# Fitting a nanobody to a two-faced patch on a DUF6129 domain

What does a binder need when one small site asks for several kinds of chemistry at once? The target here is a DUF6129 domain-containing protein from Gammaproteobacteria. Its site combines helices carrying acidic and amide side chains, a strand whose backbone is open to hydrogen bonding, a few greasy side chains between them, and a nearby loop with a lysine. A good partner must cover the grease without leaving the polar groups unsatisfied. The binder is a nanobody, a single antibody domain that reaches its target with three loops, CDR1 to CDR3.

Each effect below comes from comparing the interface scores that a structure prediction model gives; structures and outcomes alike are computed, not measured. Whether any of these designs really binds is unknown.

The target sequence: MIAQEELEQVASHVTTHGLSEQVITELKSKFPGKHFTWCMEDDIHTGKPVYQAEAFSIYVVNSKEHCSVLTNDLDSASGYVLAETVVD

The starting nanobody: QVQLVESGGGLVQAGGSLRLSCAASGRTSSLYVMGWFRQAPGKEREFVAAILWGTGTTYYADSVKGRFTISRDNAKNTVYLQMNSLKPEDTAVYYCAATEILTDTYTVENFDYWGQGTQVTVSS

The two are predicted to dock like this:
């Protein structure tokens, strides 16, 4: 379960600090019950983000049955995918 | 599936105040952002203010900062726009808007649901 307040805090943190291994480590420390994955946007072929910005998007996943499946339902979500956008 | 109904518009003298309300109904649990846009005669619809439903964080267009305040009542699924120190250039139809995706870009294209608008007229 992801609260809307938590999603907003994650989005704000990444907006302020950017994406990097250090930021992923900080997010894992701040939200220890959640999984965080960092990837490029073009690695995601299906699904709709829950947060969209110019530099990155956020998707959420449900990992209930040992499978991570993209969802838009925050109540069933257990982790984040932080997808970096490539801009020329 | 989400309906937005504005109220509270009217005629007010310059320097006066007005409070707009926007009630959301239907499947409101999917909304992340609610806000206000306005459209003056002959102009494009422009962003005024937004509030994030989770943290209550607020954002304002530069033209209204310090004069307008957006707020919410979570129990009623309602947002308010308190407009103080009104100027004739604030005259517009004010639209309530909401979106099902969290965004930091408050453009017309990023909002999924719209009210029918309420007229605000500020006389000099």

Residues are numbered sequentially along each chain. In the starting model, the binder's CDR1 places Tyr32 against target Gln4, Leu7, Val50 and Leu74. In CDR2, Gly54 and Thr55 hydrogen-bond to target Glu8. In CDR3, Leu102 packs on target Leu7, Glu8 and Tyr51, while its backbone pairs with the backbone of Val50 and Gln52.

## 1. Y32L in CDR1

What does Y32L do to the interaction with the target? It is predicted to loosen it, so the starting design remains the best design so far. The binder's Tyr32 lies over target Gln4, Leu7, Val50 and Leu74, a mostly greasy surface with a polar edge. The model finds no reliable placement for the mutant, so its new contacts cannot be read. A likely reason for the loss is that Leu, though greasy, brings neither the ring nor the hydroxyl of Tyr.

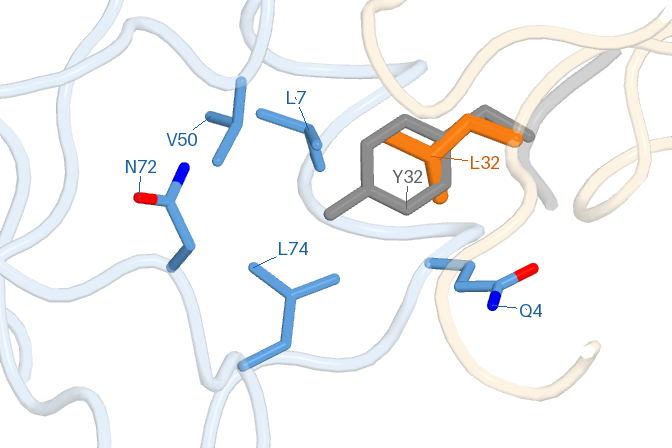
Close-up of Y32L, with the old side chain in gray, the new one in orange and target residues Gln4, Leu7, Val50, Asn72 and Leu74 in blue. The close-ups each come from a single predicted structure, whose polar contacts are dashed; the description keeps to bonds found in a majority of the models.

## 2. G56S + L102Y in CDR2 and CDR3

How does the G56S + L102Y mutant bind compared with the best design so far? More weakly, by prediction, and it is set aside. Gly56 only grazes target Glu8, whereas Leu102 packs on target Leu7, Glu8 and Tyr51 and pairs through its backbone with Val50 and Gln52. Neither new residue gets a trustworthy position. The larger, more polar Tyr may suit Leu102's place poorly, but the swaps came together and the blame cannot be divided.

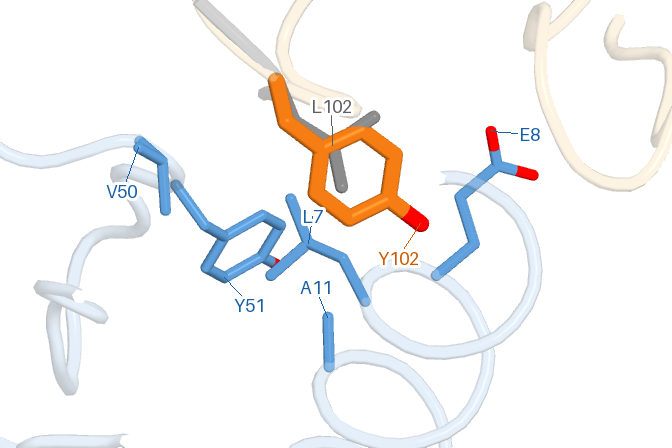
Close-up of L102Y laid onto the earlier design's pose, with target residues Leu7, Glu8, Ala11, Val50 and Tyr51.

## 3. Y32F in CDR1

Is binding better after Y32F, or not? Not; it is predicted to be worse, and the best design so far stands. This swap keeps the aromatic ring that covers target Gln4, Leu7, Val50 and Leu74, and removes only the hydroxyl. That points to the hydroxyl as useful, perhaps because part of this surface is polar. The inference is cautious: the earlier model shows no hydrogen bond from that group, and the mutant's own pose is unreliable.

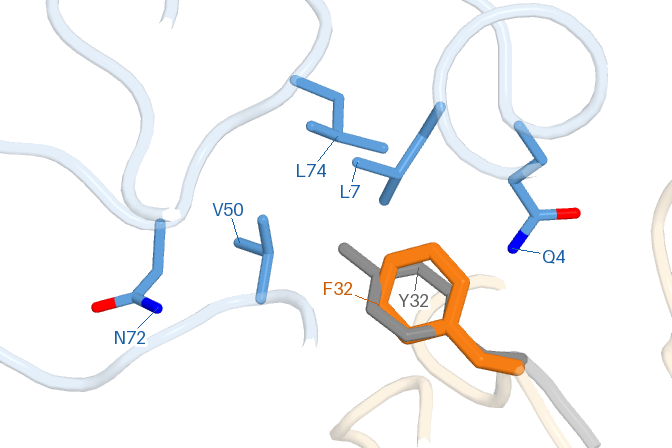
Close-up of Y32F, with target residues Gln4, Leu7, Val50, Asn72 and Leu74.

## 4. G54I in CDR2

What is the expected outcome of G54I? Probably diminished binding, so Gly54 is kept. This glycine's backbone hydrogen-bonds to target Glu8, and it has no side chain to get in the way. Ile adds a branched, greasy one beside an acidic residue. The added bulk probably disturbs the close approach, though the model offers no dependable view of the mutant to confirm it.

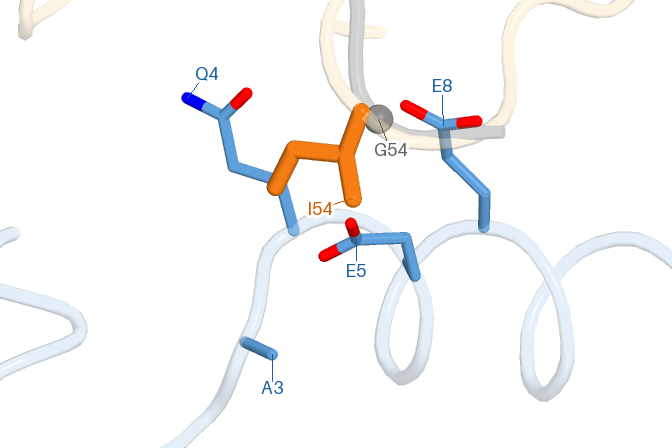
Close-up of G54I laid onto the earlier design's pose, with target residues Ala3, Gln4, Glu5 and Glu8.

## 5. L102P in CDR3

Is the L102P mutant worse at binding the target than the best design so far? Yes, it is predicted to be worse, and Leu102 stays. Leu102 does two jobs: its side chain packs on target Leu7, Glu8 and Tyr51, and its backbone pairs with that of Val50 and Gln52. Proline lacks the backbone N–H that other residues can offer to a hydrogen bond, so the second job is probably compromised. No confident model of the mutant exists to show what remains.

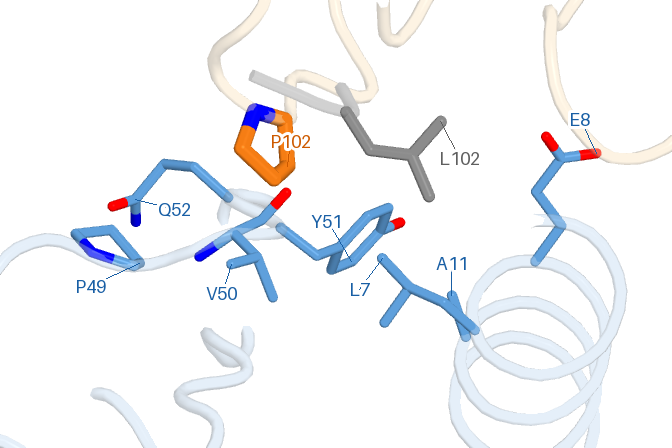
Close-up of L102P laid onto the earlier design's pose, with target residues Leu7, Glu8, Ala11, Pro49, Val50, Tyr51 and Gln52.

## 6. E100D in CDR3

What does E100D do to the interaction with the target? It is predicted to tighten it, and the mutant becomes the best design so far. Glu100 has no steady partner on the target; Asp100 forms a salt bridge with target Lys48. Both residues are acidic, so the gain probably lies in the shorter side chain placing the same charge better. It comes with a small cost, as neighboring Ile101 no longer packs on target Gln52.

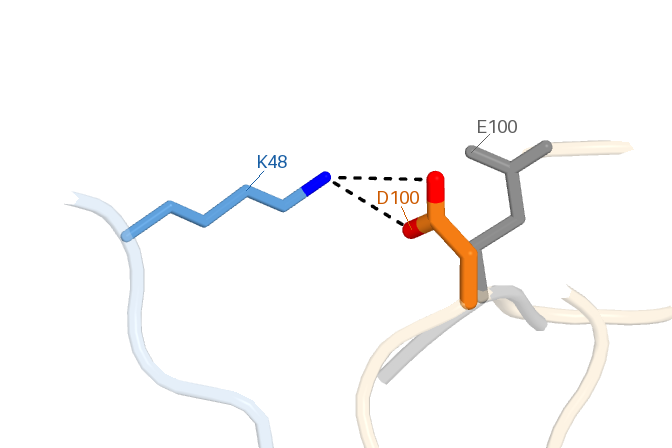
Close-up of E100D, with target residue Lys48.

## 7. L102F in CDR3

How does the L102F mutant bind compared with the best design so far? Far more weakly, by prediction, so Leu102 is retained. Phe is as greasy as the Leu that packs on target Leu7, Glu8 and Tyr51, so lost hydrophobicity is an unlikely cause. Its bulkier, flat ring probably does not fit the space Leu fills. The modelled pose is too uncertain to say whether the backbone pairing with Val50 and Gln52 survives.

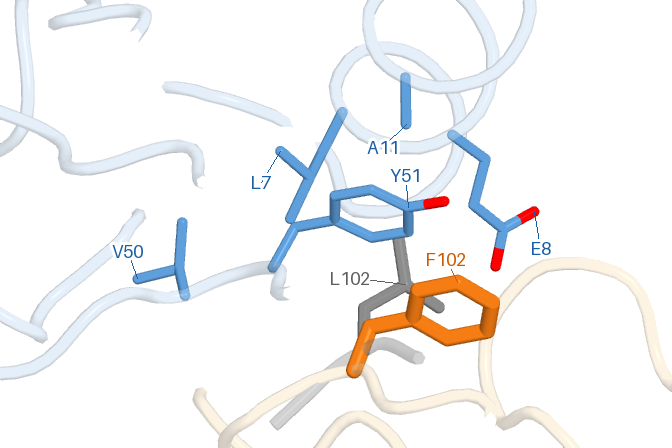
Close-up of L102F, with target residues Leu7, Glu8, Ala11, Val50 and Tyr51.

## 8. S29N in CDR1

Is binding better after S29N, or not? Not better; it is predicted to be essentially unchanged, and the swap is not carried forward. Ser29 makes only marginal contact with target Gln4, and so does Asn29. Exchanging one small polar residue for another at the rim plausibly matters little. Tyr32 does gain packing on target Val50 in this model, but with no visible benefit overall.

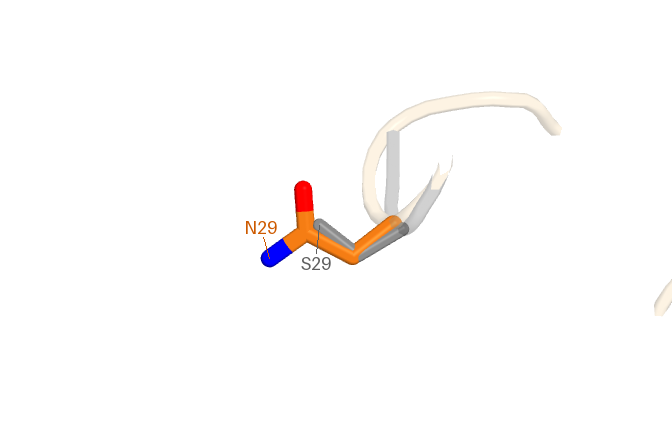
Close-up of S29N, where no target residue is close enough to be drawn.

## 9. S29P + T55S in CDR1 and CDR2

What is the expected outcome of S29P + T55S? Probably diminished binding, and both original residues stay. Ser29 sits at the rim near target Gln4. Thr55 is busier: it packs on target Glu5 and Glu8 and hydrogen-bonds to Glu8 through both backbone and side chain. Ser keeps a hydroxyl but drops Thr's methyl group, which may thin that packing. Proline could equally be at fault, and without a settled pose the two cannot be separated.

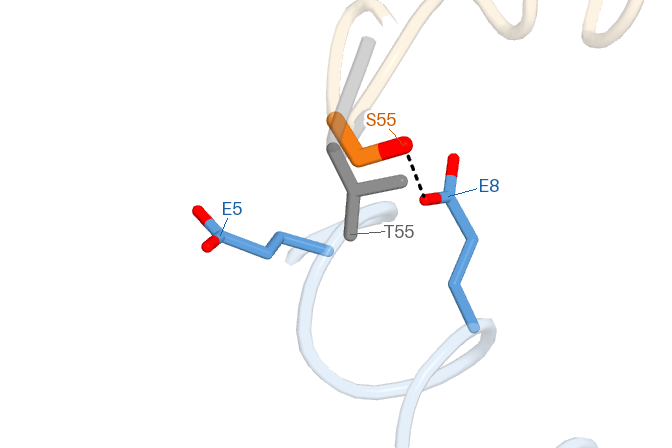
Close-up of T55S, with target residues Glu5 and Glu8.

## 10. G54Y in CDR2

Is the G54Y mutant worse at binding the target than the best design so far? Yes, far worse by prediction, and Gly54 remains. Here a large aromatic side chain appears where the binder's backbone hydrogen-bonds to target Glu8. Crowding is the likely problem: Tyr can form hydrogen bonds of its own, yet that does not rescue the mutant. Its actual placement stays unresolved.

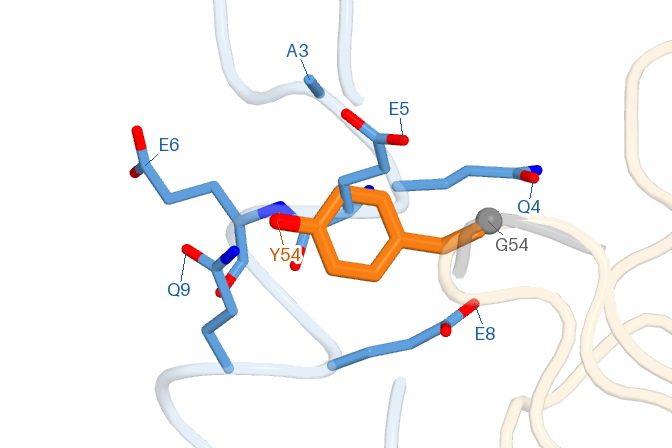
Close-up of G54Y laid onto the earlier design's pose, with target residues Ala3, Gln4, Glu5, Glu6, Glu8 and Gln9.

## 11. G54H in CDR2

What does G54H do to the interaction with the target? It is predicted to loosen it greatly, so the best design so far is unchanged. His might look attractive beside target Glu5 and Glu8, since it can carry a positive charge. Any such attraction evidently does not make up for placing a ring where Gly54 has none. The model cannot place the mutant well enough to show whether the backbone bond to Glu8 is lost.

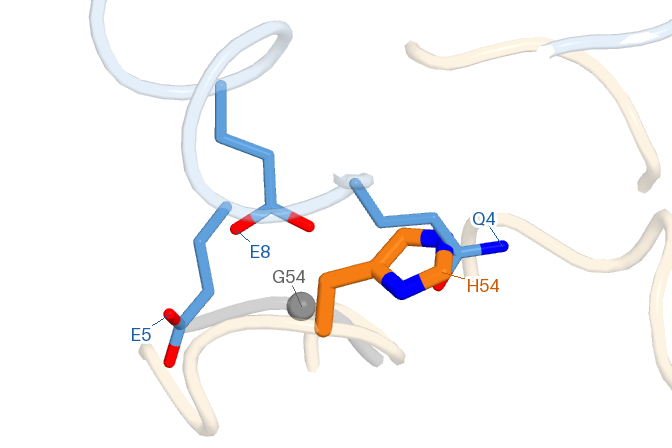
Close-up of G54H laid onto the earlier design's pose, with target residues Gln4, Glu5 and Glu8.

## 12. T103Y in CDR3

How does the T103Y mutant bind compared with the best design so far? More tightly, by prediction, and it takes over as the best. Thr103 uses its side chain to hydrogen-bond to the backbone of target Gln52; Tyr103 gives that up and packs on Gln52 instead. The broader surface of the ring probably more than repays the lost bond. The surroundings shift too: Asp104 gains backbone pairing with Gln52, and the backbone bond to target Gln4 passes from Leu31 to Tyr32, which now packs on Val50 but no longer on Leu7.

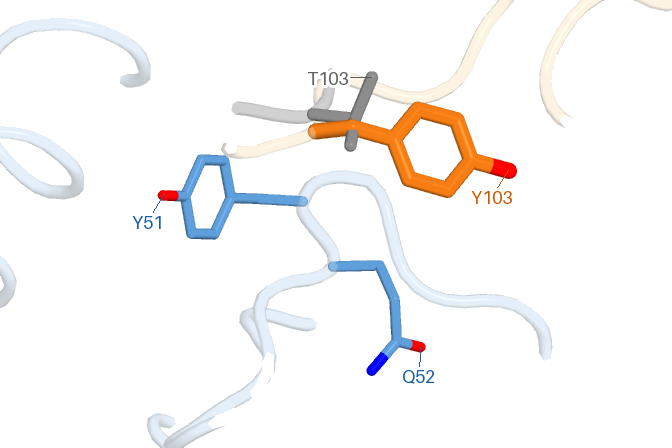
Close-up of T103Y, with target residues Tyr51 and Gln52.

## 13. Y103F in CDR3

Is binding better after Y103F, or not? Not better; the prediction is about the same, and Tyr103 is kept. Phe103 still packs on target Gln52, just as Tyr103 does. The ring therefore seems to do most of the work here, with the hydroxyl adding little. Leu102 loses its packing on target Glu8 in this model, without a notable penalty.

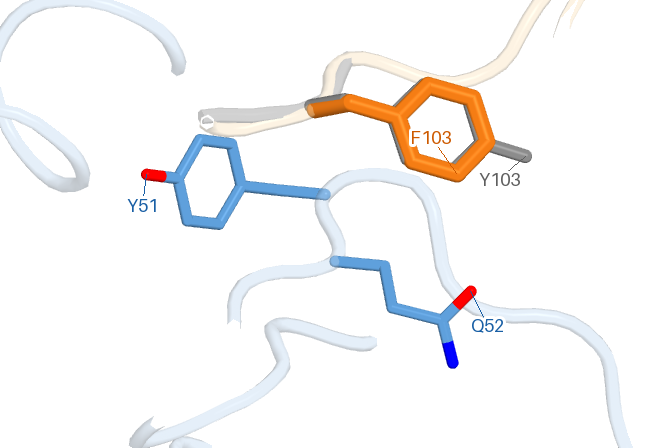
Close-up of Y103F, with target residues Tyr51 and Gln52.

## 14. Y103L in CDR3

What is the expected outcome of Y103L? Probably diminished binding, so Tyr103 stays. Leu103 merely grazes target Tyr51 and Gln52, where Tyr103 packs firmly on Gln52. Leu is greasy but has no flat ring to spread over that side chain, a plausible reason for the loss. New packing by Tyr32 on target Leu7, and by Ile101 on Pro49 and Val50, does not compensate; Ile101 also lets go of Lys48.

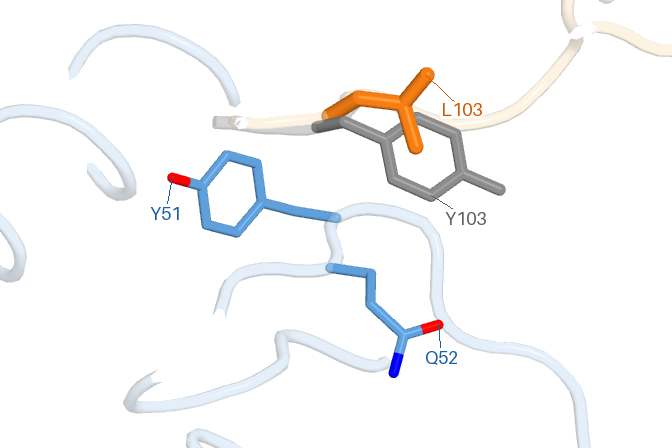
Close-up of Y103L, with target residues Tyr51 and Gln52.

## 15. W53F in CDR2

Is the W53F mutant worse at binding the target than the best design so far? No, it is predicted to be better, and it becomes the new best. The contacts do not explain why. Trp53 lightly touches target Gln4 and Glu8, and Phe53 does the same. A smaller aromatic may simply sit more comfortably at this edge, but that is a guess.

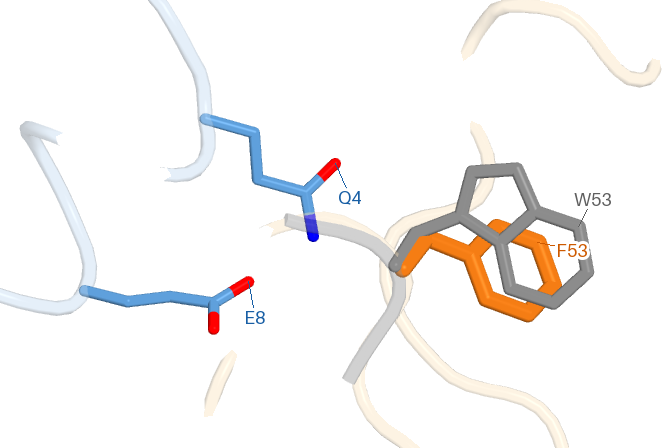
Close-up of W53F, with target residues Gln4 and Glu8.

## 16. G54S in CDR2

What does G54S do to the interaction with the target? It is predicted to loosen it severely, and Gly54 is kept. Ser is among the smallest possible replacements, and polar enough to sit near target Glu8. That it fails suggests that the spot beside Gly54's backbone bond tolerates hardly any side chain. The pose itself is too doubtful to show what gives way.

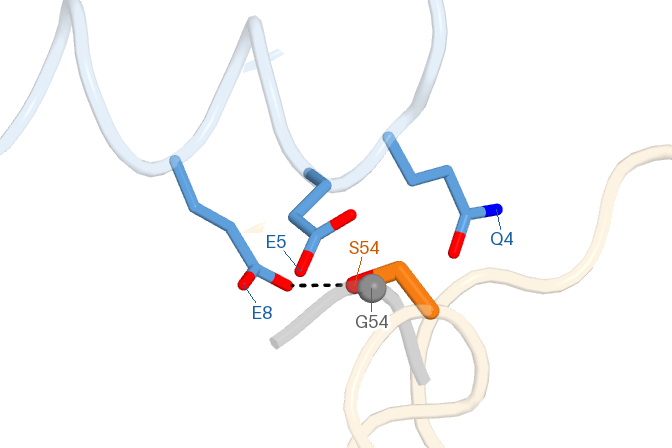
Close-up of G54S, with target residues Gln4, Glu5 and Glu8.

## 17. G54N in CDR2

How does the G54N mutant bind compared with the best design so far? Far more weakly, by prediction, so the glycine stays. Asn offers an amide that could in principle hydrogen-bond near target Glu8. Whatever it offers, the side chain itself again seems to be the burden. As no clear pose emerges, the fate of the backbone bond is unknown.

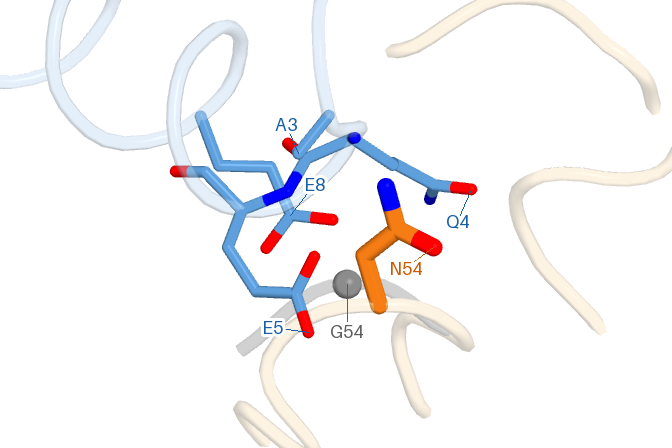
Close-up of G54N laid onto the earlier design's pose, with target residues Ala3, Gln4, Glu5 and Glu8.

## 18. D104E + N110T in CDR3

Is binding better after D104E + N110T, or not? Better, yes, by prediction, and the double mutant becomes the best design so far. Glu104 repeats Asp104's contacts: backbone pairing with target Gln52, packing on Ala53, and a side-chain hydrogen bond to the backbone of Glu54. Residue 110 has no steady target contact before or after. The listed contacts therefore do not account for the gain, nor can it be assigned to either swap.

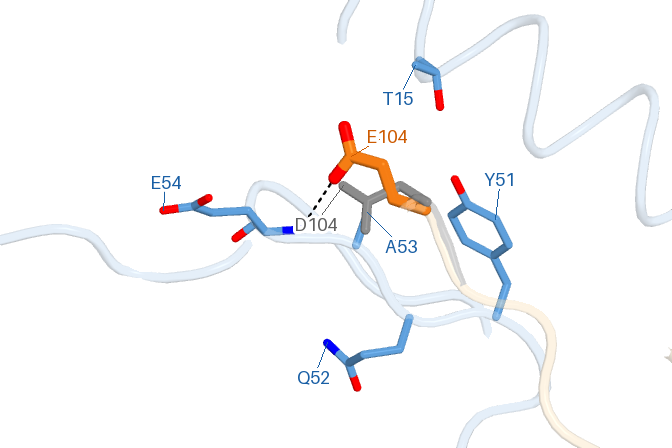
Close-up of D104E, with target residues Thr15, Tyr51, Gln52, Ala53 and Glu54.

## What does this target want from a binder?

The overall best is this last double mutant, which also carries E100D, T103Y and W53F. It is predicted to bind far better than the starting design, through a confidently modelled interface.

The best design overall: QVQLVESGGGLVQAGGSLRLSCAASGRTSSLYVMGWFRQAPGKEREFVAAILFGTGTTYYADSVKGRFTISRDNAKNTVYLQMNSLKPEDTAVYYCAATDILYETYTVETFDYWGQGTQVTVSS

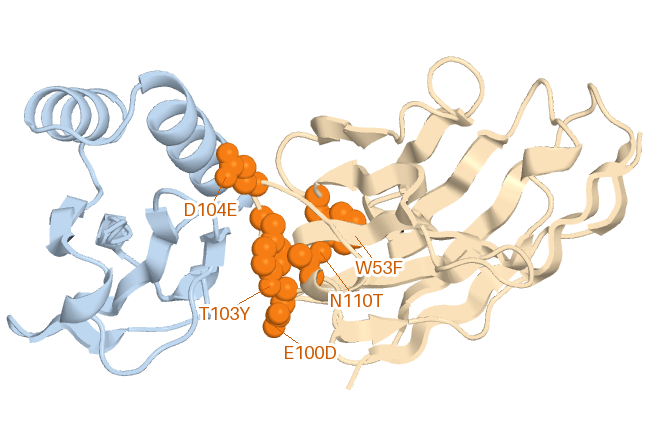
The whole final complex, with the target in pale blue, the binder in pale orange and the side chains that differ from the start as orange spheres.

The predictions favor a binder that meets each part of the site with a different chemistry. Over target Gln4, Val50 and Leu74 they favor Tyr at position 32, ring and hydroxyl together, since both Leu and Phe fall short. Beside target Glu8 they favor glycine at position 54: five different side chains, small or large, greasy or polar, all weaken the prediction. Thr55 next to it makes several contacts with Glu5 and Glu8 and is best left alone, although its only test was tied to a second swap.

Along the target's strand, Leu102 combines a compact greasy side chain with backbone pairing to Val50 and Gln52. Pro and Phe are both disfavored there; Tyr also did poorly, but alongside another change. Position 103 calls for an aromatic ring over Gln52, Tyr or Phe about equally, rather than Leu. Near Lys48, a short acidic side chain at position 100 is favored over a longer one.

Some preferences remain unexplained. Phe beats Trp at position 53 with no change in contacts, and Glu104 and Thr110 help as a pair whose shares are unknown. At the rim, Ser29 can become Asn at no predicted cost, and with no gain. Above all, the predictions advise against adding bulk where the binder's backbone meets Glu8, and against trading Leu102 for a ring.